Reading a Nanobody Interface on Ribosomal Protein uS2c

The target was small ribosomal subunit protein uS2c (rps2) from Bigelowiella natans: MNFELKNFNTIRINKNQTILIKTTNLENSSKEDTYQFILKMLKAGVHFGHKIKKWNPKMSPFIYQKLQGIHIIDIIQSYTYLKKACKLVYSKSLTDNYNTFLFVGTKKQSPIPNSIFYHASRCNSFYINNKWLSGMLTNWENTTRSINTLKYLKVYQKTNMFSKLSMKTHSIIDKKKNRLEKYFGGIQNMTSLPSTVILVGQHNEITASKECRKLGINNITILDTDCNPEFVDLFIPANDDSSSSLNLILGELQVAINIGRQKFCENLKTWKNSSSILKQI

The starting binder was a nanobody: EVQLVESGGGLVQPGGSLRLSCAASGFTFSDNTMAWYRQAPGKGRELVAYIYSDDSTSYADSVKGRFTISRDNAKNTLYLQMNSLRPEDTAVYYCARDDYTWGSYTYTDYWGQGTLVTVSS

Modelled complex:
């Protein structure tokens, strides 16, 4: 799919030289575009839930049917909730604050950690894909201290003084730095709390979800059939086991974030250059 | 058709307060991100504040702590409460609707006609 942004800045000047600035759009999603995207979701396996025995009954409204021992998620609802989530993250990305988004997903032996890293990296966002440590957000001062220690050790290891330390001391410092990198590497450049957290794998991230609620941070979660929808502000009922399903959903969120950041960047350039533009008019 | 009509602008002394209103019609107001922009004489359009569909807000650094964006979904009305006004806040203030179409990856800005705010003694 060729991705192309069209930004229409239409200045309507009536015959009386109105100064009003209106931007009018001409493009809507076609019904065929919607249908093609749903087919893409079906091909990615977005609708395949967990085994029937593992379901959470509160997910019942989002289950379409049972098939061969597996719950099938209602793809129309998956589409609708994904659309809402993409609109929300687009809106939240209209800012110069790169701390806005934190992607979280740490379930081992699943495609989740790799998908989280891949998509967060491609929209200049932060991530936790190894382990959520209790208090990472609610105890932000301690988290900041750990981040600063990680940054210090990275610089220290490149110094001549470090190379002259005993092998025992060298090993202790290496172990500490590697542990901090494992847990804090994805947030080492964060300077403030995020406004929006994107979670995958609710059961593994219940502590993160609780911290978001305590701090009033928006929580967008991909919920499979074994998840509880009552603890989330906005969720996408979808398969969270398949790499193709995760990459489709996180990819759409990634694209929406990038579009909003691009729009904000273009607006900012226009403002900074407005006096030169007005001189030309 | 989408219509955005601003009101409440006027002349105010430095340190004063003013409340802008924007009456909206022609779309589902509560589902949309709404914004205030301003354009000072000889300058480009500047973002003032957003209010998102979940009613969370964000502000430009120049107005944080002084301005408050809000809305009344029952009246389809967007508000901007401006406190501690300064001469640099003098501008035409525009109500805006940001309409993002996810499937086609396009966005549209809808603007009102603007209302003039002048801050001078």
């Amino acid at each position: 799919m060729n991705f192309e942004l069209k930004n229409f800045n239409t200045i309507r000047i009536n015959k009386n030289q109105t100064i009003l600035i209106k931007t009018t759009n001409l493009e809507n999603s076609s019904k065929e575009d919607t249908y093609q995207f749903i087919l893409k979701m079906l091909k990615a396996g977005v609708h395949f839930g967990h085994k029937i025995k593992k379901w959470n009954p509160k997910m019942s409204p989002f289950i379409y049917q049972k098939l061969q021992g597996i719950h099938i998620i209602d793809i129309i609802q998956s589409y609708t909730y994904l659309k809402k989530a993409c609109k929300l993250v687009y809106s939240k990305s209209l800012t110069d604050n790169y701390n806005t988004f934190l992607f979280v997903g740490t379930k081992k032996q699943s495609p989740i950690p790799n998908s989280i890293f891949y998509h967060a990296s491609r929209c200049n966002s932060f991530y936790i894909n190894n382990k959520w440590l209790s208090g990472m957000l609610t105890n932000w001062e301690n988290t900041t201290r750990s981040i600063n220690t990680l940054k210090y050790l990275k610089v220290y290891q490149k110094t001549n003084m470090f190379s002259k330390l005993s092998m025992k001391t060298h090993s202790i410092i290496d172990k500490k730095k590697n542990r901090l990198e494992k847990y804090f590497g994805g947030i080492q450049n964060m300077t403030s709390l995020p406004s929006t957290v994107i979670l995958v794998g609710q059961h593994n991230e219940i502590t993160a979800s609780k911290e978001c609620r305590k701090l009033g941070i928006n929580n967008i979660t991909i919920l499979d059939t074994d998840c509880n929808p009552e603890f989330v502000d906005l969720f996408i009922p979808a398969n969270d086991d398949s790499s193709s399903s995760l990459n489709l959903i996180l990819g759409e969120l990634q694209v929406a974030i990038n579009i909003g950041r691009q729009k904000f960047c273009e607006n900012l350039k226009t403002w900074k250059n407005s006096s030169s533009i007005l001189k030309q008019i | 058709e989408v219509q955005l009509v601003e009101s409440g602008g006027g002349l105010v002394q430095p340190g004063g307060s003013l409340r802008l209103s924007c009456a909206a019609s022609g779309f589902t107001f509560s589902d949309n991100t709404m914004a205030w922009y301003r354009q000072a004489p000889g300058k480009g359009r500047e973002l003032v504040a957003y209010i998102y569909s979940d009613d969370s807000t964000s502000y430009a650094d120049s107005v944080k702590g002084r301005f408050t964006i809000s809305r009344d979904n029952a009246k389809n009305t967007l508000y901007l409460q401006m406190n501690s006004l300064r001469p640099e806040d003098t501008a035409v203030y525009y109500c805006a609707r940001d309409d993002y179409t996810w499937g086609s990856y396009t966005y549209t800005d809808y603007w009102g006609q603007g209302t003039l705010v002048t801050v001078s003694s």

Residues are numbered sequentially along each chain, not by an antibody scheme. Every structure and every effect on binding described here was computed rather than measured.

The site was mostly helical. From the binder's CDR3 loop, Trp102 lay among target Phe37, Tyr79, Leu82, Lys83 and Cys86, while Tyr100, Tyr105 and Tyr107 gathered around target Ile259. Binder Asp98 and Asp109 formed salt bridges with target Lys263. CDR1 and CDR2 faced the target helix carrying Leu88, Ser91, Lys92 and Leu94, and the framework met target Trp271. Each mutant was built on, and compared with, the best design so far, called the template.

The first mutant had histidine in place of Tyr105 and serine in place of Thr108. By the model's reckoning, it was about as good a binder as the template, which was retained. The smaller ring of His105 kept the hydrogen bond to target Glu252 and the contact with Val255, but no longer reached Ile259. Binder position 108 had only grazed the target. Histidine thus seemed an adequate stand-in for tyrosine.

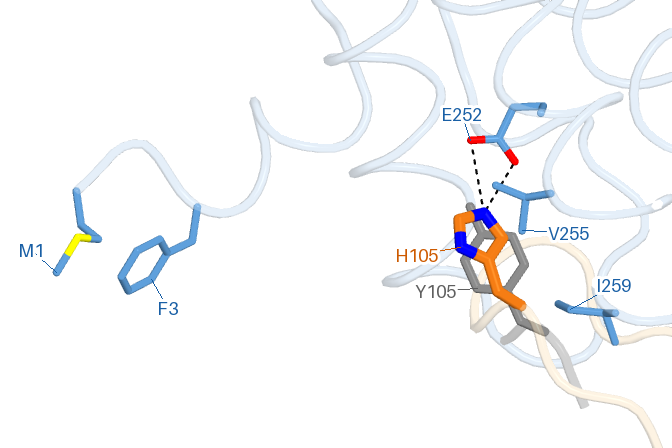
Histidine (orange) in place of Tyr105 (gray), with target residues in blue, including Glu252, Val255 and Ile259. Dashes in these pictures mark polar contacts in a single prediction; the description keeps to bonds found in a majority of the models.

The next mutant combined tyrosine in place of Thr33, glycine in place of Tyr50, arginine in place of Thr106 and histidine in place of Tyr110. With these substitutions, the nanobody was predicted to bind far better, and it became the template. Tyr33 gave up threonine's hydrogen bond to target Ser91 but lay against both Ser91 and Leu94, the latter formerly covered by binder Tyr50. Binder positions 50, 106 and 110 made no lasting contact in the shifted pose. Removing one ring may have made room for the other, though no substitution could be credited alone.

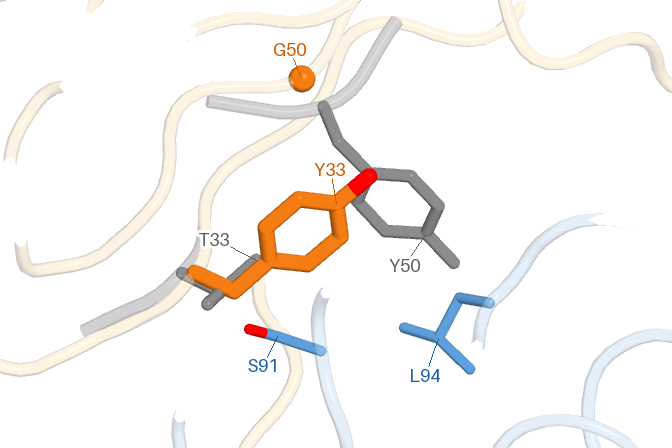
Tyrosine in place of Thr33 and glycine in place of Tyr50, with target Ser91 and Leu94.

With aspartate in place of Asn32, the computed affinity came out slightly behind the template's, and the substitution was dropped. Asparagine had no regular partner, whereas aspartate formed a salt bridge with target Lys87. That lysine already paired with binder Asp99, so another carboxylate perhaps did not repay the cost of shedding its water.

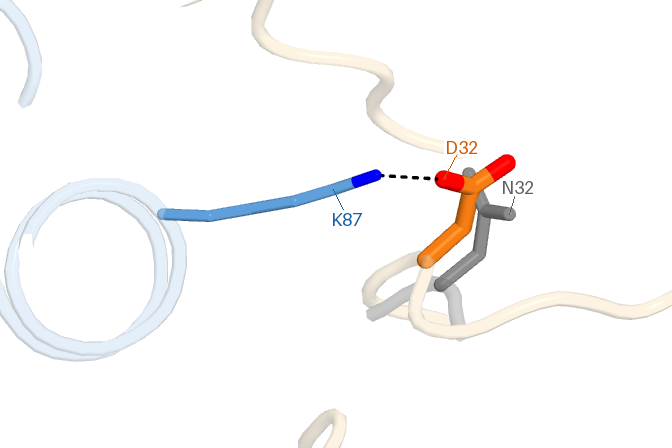
Aspartate in place of Asn32, with target Lys87.

Asparagine in place of Ser56, together with methionine in place of Tyr105, gave what the model judged a weaker binder, so the template stood. Asn56 lost serine's hydrogen bond to target Lys92. Met105, whose side chain cannot donate a hydrogen bond, left target Glu252, Val255 and Ile259 for Phe8, Thr24 and Asn25. The pose shifted, and binder Trp102 lost part of its seating. Either substitution could have been responsible.

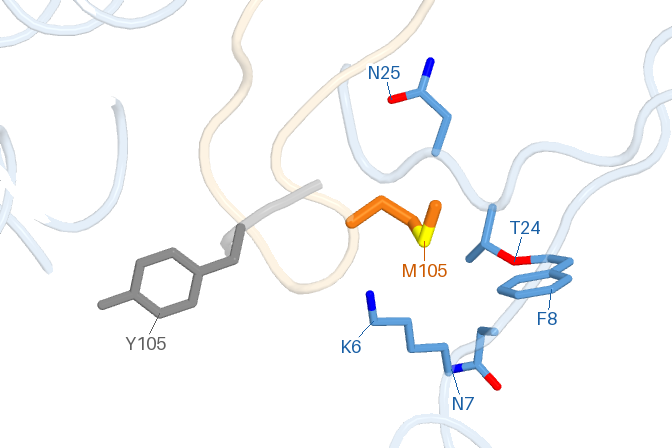
Methionine in place of Tyr105, with the old binder laid onto the new pose near target Phe8, Thr24 and Asn25.

Another mutant carried methionine in place of Asp99, methionine in place of Tyr100 and glutamine in place of Tyr105. It was expected to bind worse and was set aside. The salt bridge from binder Asp99 to target Lys87 vanished, as did the ring that had rested against target Cys86, Tyr90, Ala256 and Ile259. In a different pose, Met99 touched target Tyr90 and Ile259, Met100 touched target Lys87, and Gln105 was away from target Glu252. Flexible chains apparently replaced the rings and the charge poorly, although their separate effects were unresolved.

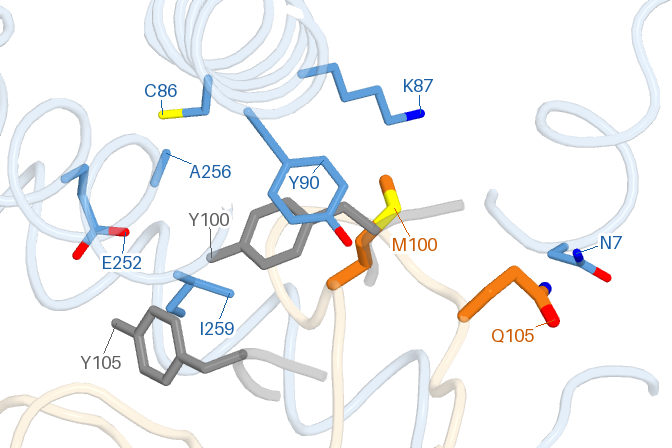
Methionine in place of Tyr100 and glutamine in place of Tyr105, with target residues including Lys87, Tyr90, Glu252 and Ile259.

For lysine in place of Thr101 with glutamate in place of Arg106, the predicted affinity came out about even, and the template stayed. Neither position held a steady contact before or after, which probably explained why even a charge reversal mattered little.

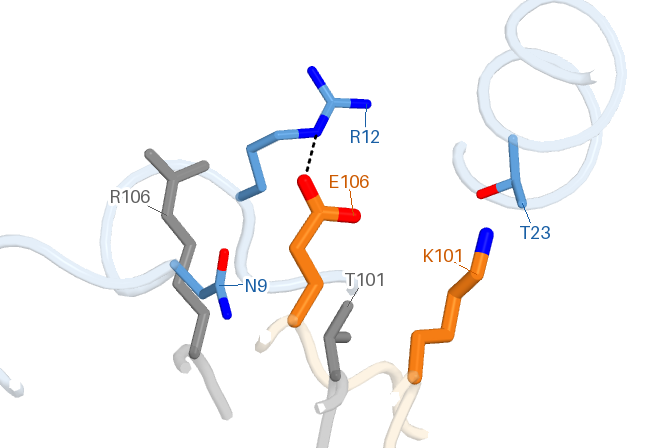
Lysine in place of Thr101 and glutamate in place of Arg106, with target Asn9, Arg12 and Thr23.

Next came histidine in place of Ser58, glutamate in place of Thr101 and histidine in place of Tyr105. The model rated this mutant a stronger binder, and it became the template. His58 reached target Thr95, which serine had not, and binder Tyr52 gained a hydrogen bond to the same threonine as the pose shifted. His105 kept the bond to target Glu252, while Glu101 had no stable partner. Since His105 had earlier appeared in a neutral mutant, the contacts around target Thr95 were a plausible but unproven source of the gain.

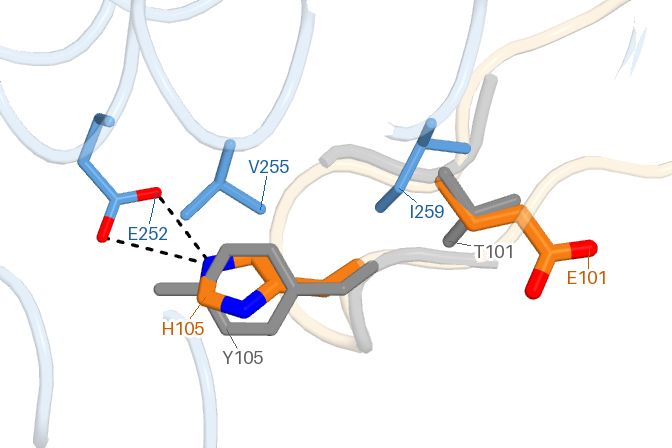
Histidine in place of Tyr105 and glutamate in place of Thr101, with target Glu252, Val255 and Ile259.

With leucine in place of Tyr33, the nanobody was predicted to bind worse, so tyrosine was kept. Its ring had spanned target Ser91, Leu94 and Thr95, but leucine reached only Ser91. The pose shifted, and binder Tyr52 lost its bond to target Thr95. This single substitution suggested that the position needed the reach of a broad ring, beyond mere hydrophobicity.

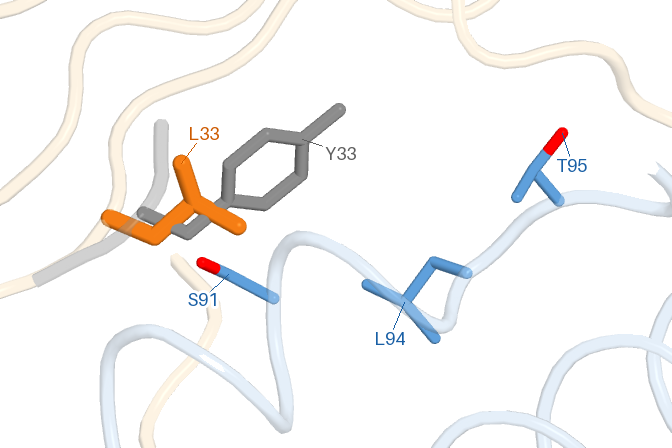
Leucine in place of Tyr33, with target Ser91, Leu94 and Thr95.

For asparagine in place of Ser53 with arginine in place of His58, the modelled affinity came out ahead, and both entered the template. Ser53 had only brushed target Leu88, whereas Asn53 lay against target Lys84 and hydrogen-bonded to its backbone. Arg58, long and positively charged, exchanged contact with target Thr95 for a salt bridge with Asp96. Together these gains seemingly outweighed the loss of the polar links from binder Asp54 and Ser56 to target Lys92.

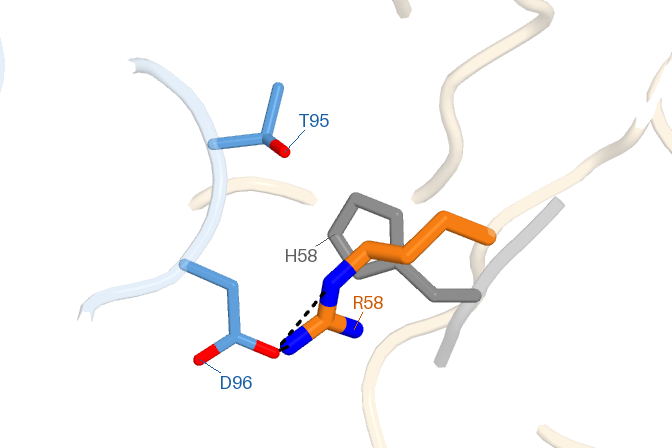
Arginine in place of His58, with target Thr95 and Asp96.

Histidine in place of Arg58, with leucine in place of Gly103, made about as good a binder by the model's estimate, and neither was adopted. His58 returned to target Thr95 at the expense of the Asp96 salt bridge. Leu103 touched target Asp33, Thr34, Phe37 and Tyr79, where glycine had made no lasting contact, but binder Asn53 lost its bond to the target backbone. Gains and losses may have cancelled.

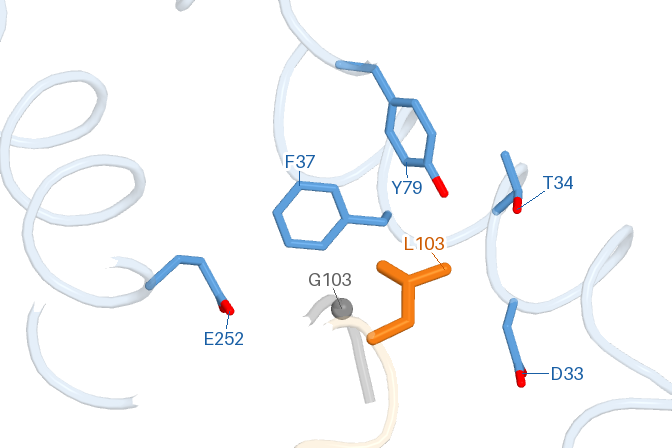
Leucine in place of Gly103, with target Asp33, Thr34, Phe37 and Tyr79.

Given alanine in place of Gly50, histidine in place of Asn53 and serine in place of Arg58, the nanobody was expected to bind worse, and the template was unchanged. His53 touched target Lys84, Lys87 and Leu88 without the backbone hydrogen bond. The short, neutral Ser58 lost the pairing with target Asp96, and Ala50, like glycine, stayed off the target. Binder Tyr33 also lost contact with target Thr95, and Tyr52 its bond there. The lost polar interactions were a likely cause, though an indirect effect of alanine remained possible.

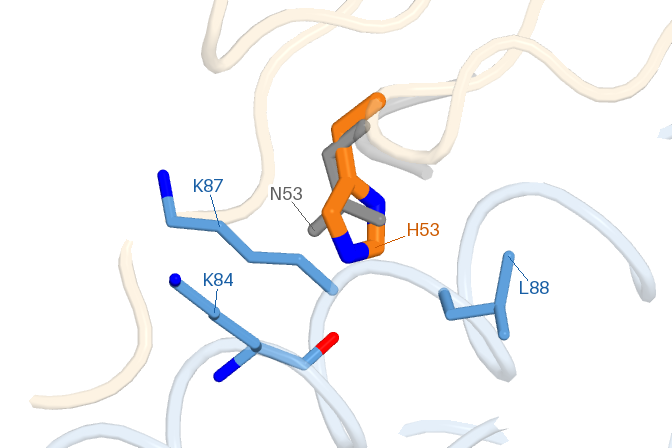
Histidine in place of Asn53, with target Lys84, Lys87 and Leu88.

With glutamate in place of Asp99, the computed affinity came out roughly level, and aspartate stayed. The longer side chain lost the salt bridge to target Lys87, and the backbone bond between binder Tyr100 and that lysine went too. New framework contacts with target Leu278 and Ile281 may have compensated, or the bridge may have been worth little.

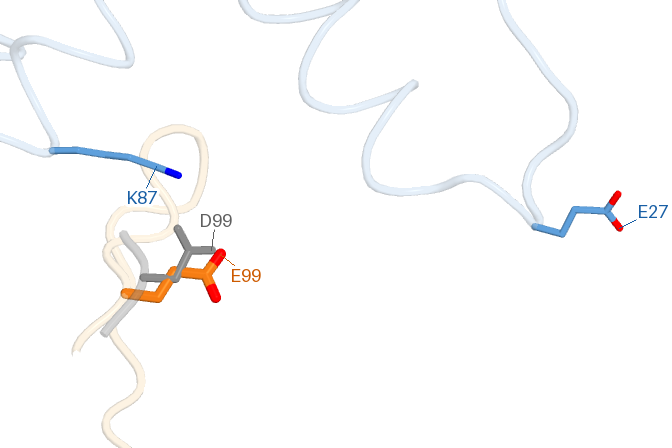
Glutamate in place of Asp99, with target Glu27 and Lys87.

Methionine in place of Arg106 gave a binder that the model reckoned about equal to the template, and it was not taken up. Neither side chain engaged the target steadily, although some contacts elsewhere were exchanged. As with glutamate earlier, the position seemed indifferent to charge.

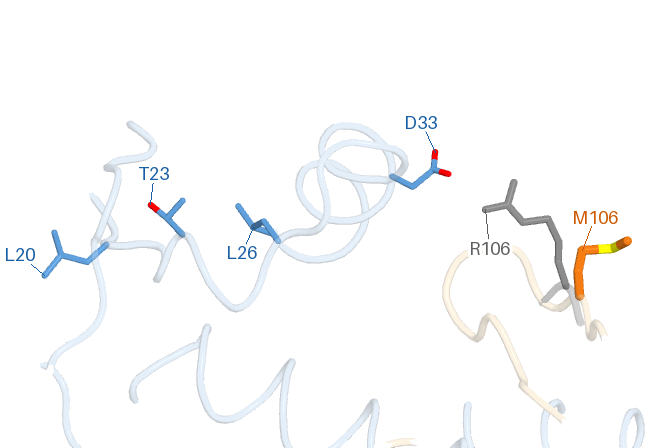
Methionine in place of Arg106, with target Leu20, Thr23, Leu26 and Asp33.

With leucine in place of Gly103 on its own, the nanobody was predicted to bind about equally well, so glycine remained. Leucine again met target Asp33, Thr34, Phe37 and Tyr79, while binder Asn53 and Tyr52 lost their hydrogen bonds to target Lys84 and Thr95, respectively. Added contact brought no net benefit. The similar result with His58 also suggested that histidine and arginine served comparably at binder position 58, at least alongside Leu103.

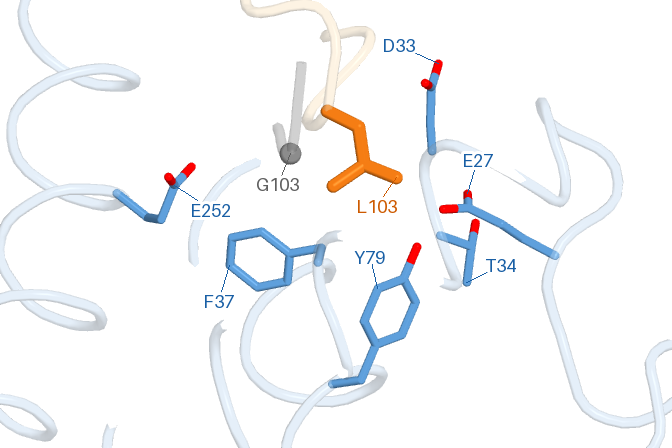
Leucine in place of Gly103, with target residues including Asp33, Thr34, Phe37 and Tyr79.

The best design overall was the template that had acquired Asn53 and Arg58. It also differed from the start by Tyr33, Gly50, Glu101, His105, Arg106 and His110. It was predicted to bind far better than the starting nanobody, with a confidently modelled interface.

Its sequence was: EVQLVESGGGLVQPGGSLRLSCAASGFTFSDNYMAWYRQAPGKGRELVAGIYNDDSTRYADSVKGRFTISRDNAKNTLYLQMNSLRPEDTAVYYCARDDYEWGSHRYTDHWGQGTLVTVSS

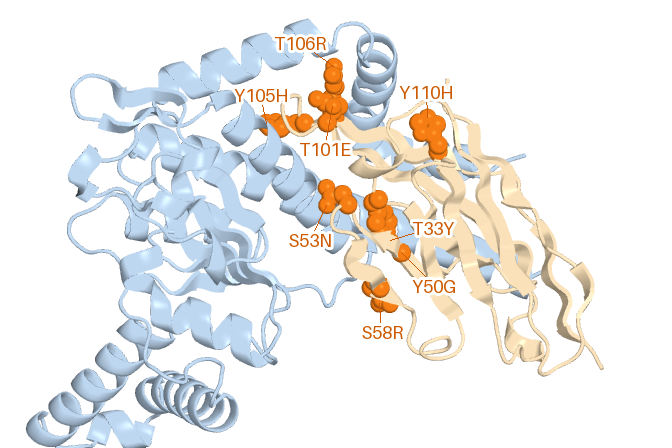
The final complex, with the target pale blue, the binder pale orange and the side chains that differ from the start as orange spheres.

The predictions favored a binder with rings along the target's helices. In CDR3, these were Trp102 beside target Phe37 and Tyr79, Tyr100 and Tyr107 over target Tyr90 and Ile259, and tyrosine or histidine at 105 to donate a hydrogen bond to target Glu252. Binder Asp98 and Asp109 paired with target Lys263, although they, like Trp102 and Tyr107, were never varied. In the other loops, the predictions favored Tyr33 across target Ser91, Leu94 and Thr95, accompanied by Gly50, with Tyr52 bonding to target Thr95, Asn53 at the backbone of target Lys84, and histidine or arginine at 58 to reach target Thr95 or Asp96.

They disfavored leucine at binder position 33, combinations that replaced the rings at 100 or 105 with flexible chains or removed the polar links at 53 and 58 together, and, slightly, an extra acid at 32. Changing the charge at 101 or 106, or adding leucine at 103, offered no evident predicted gain.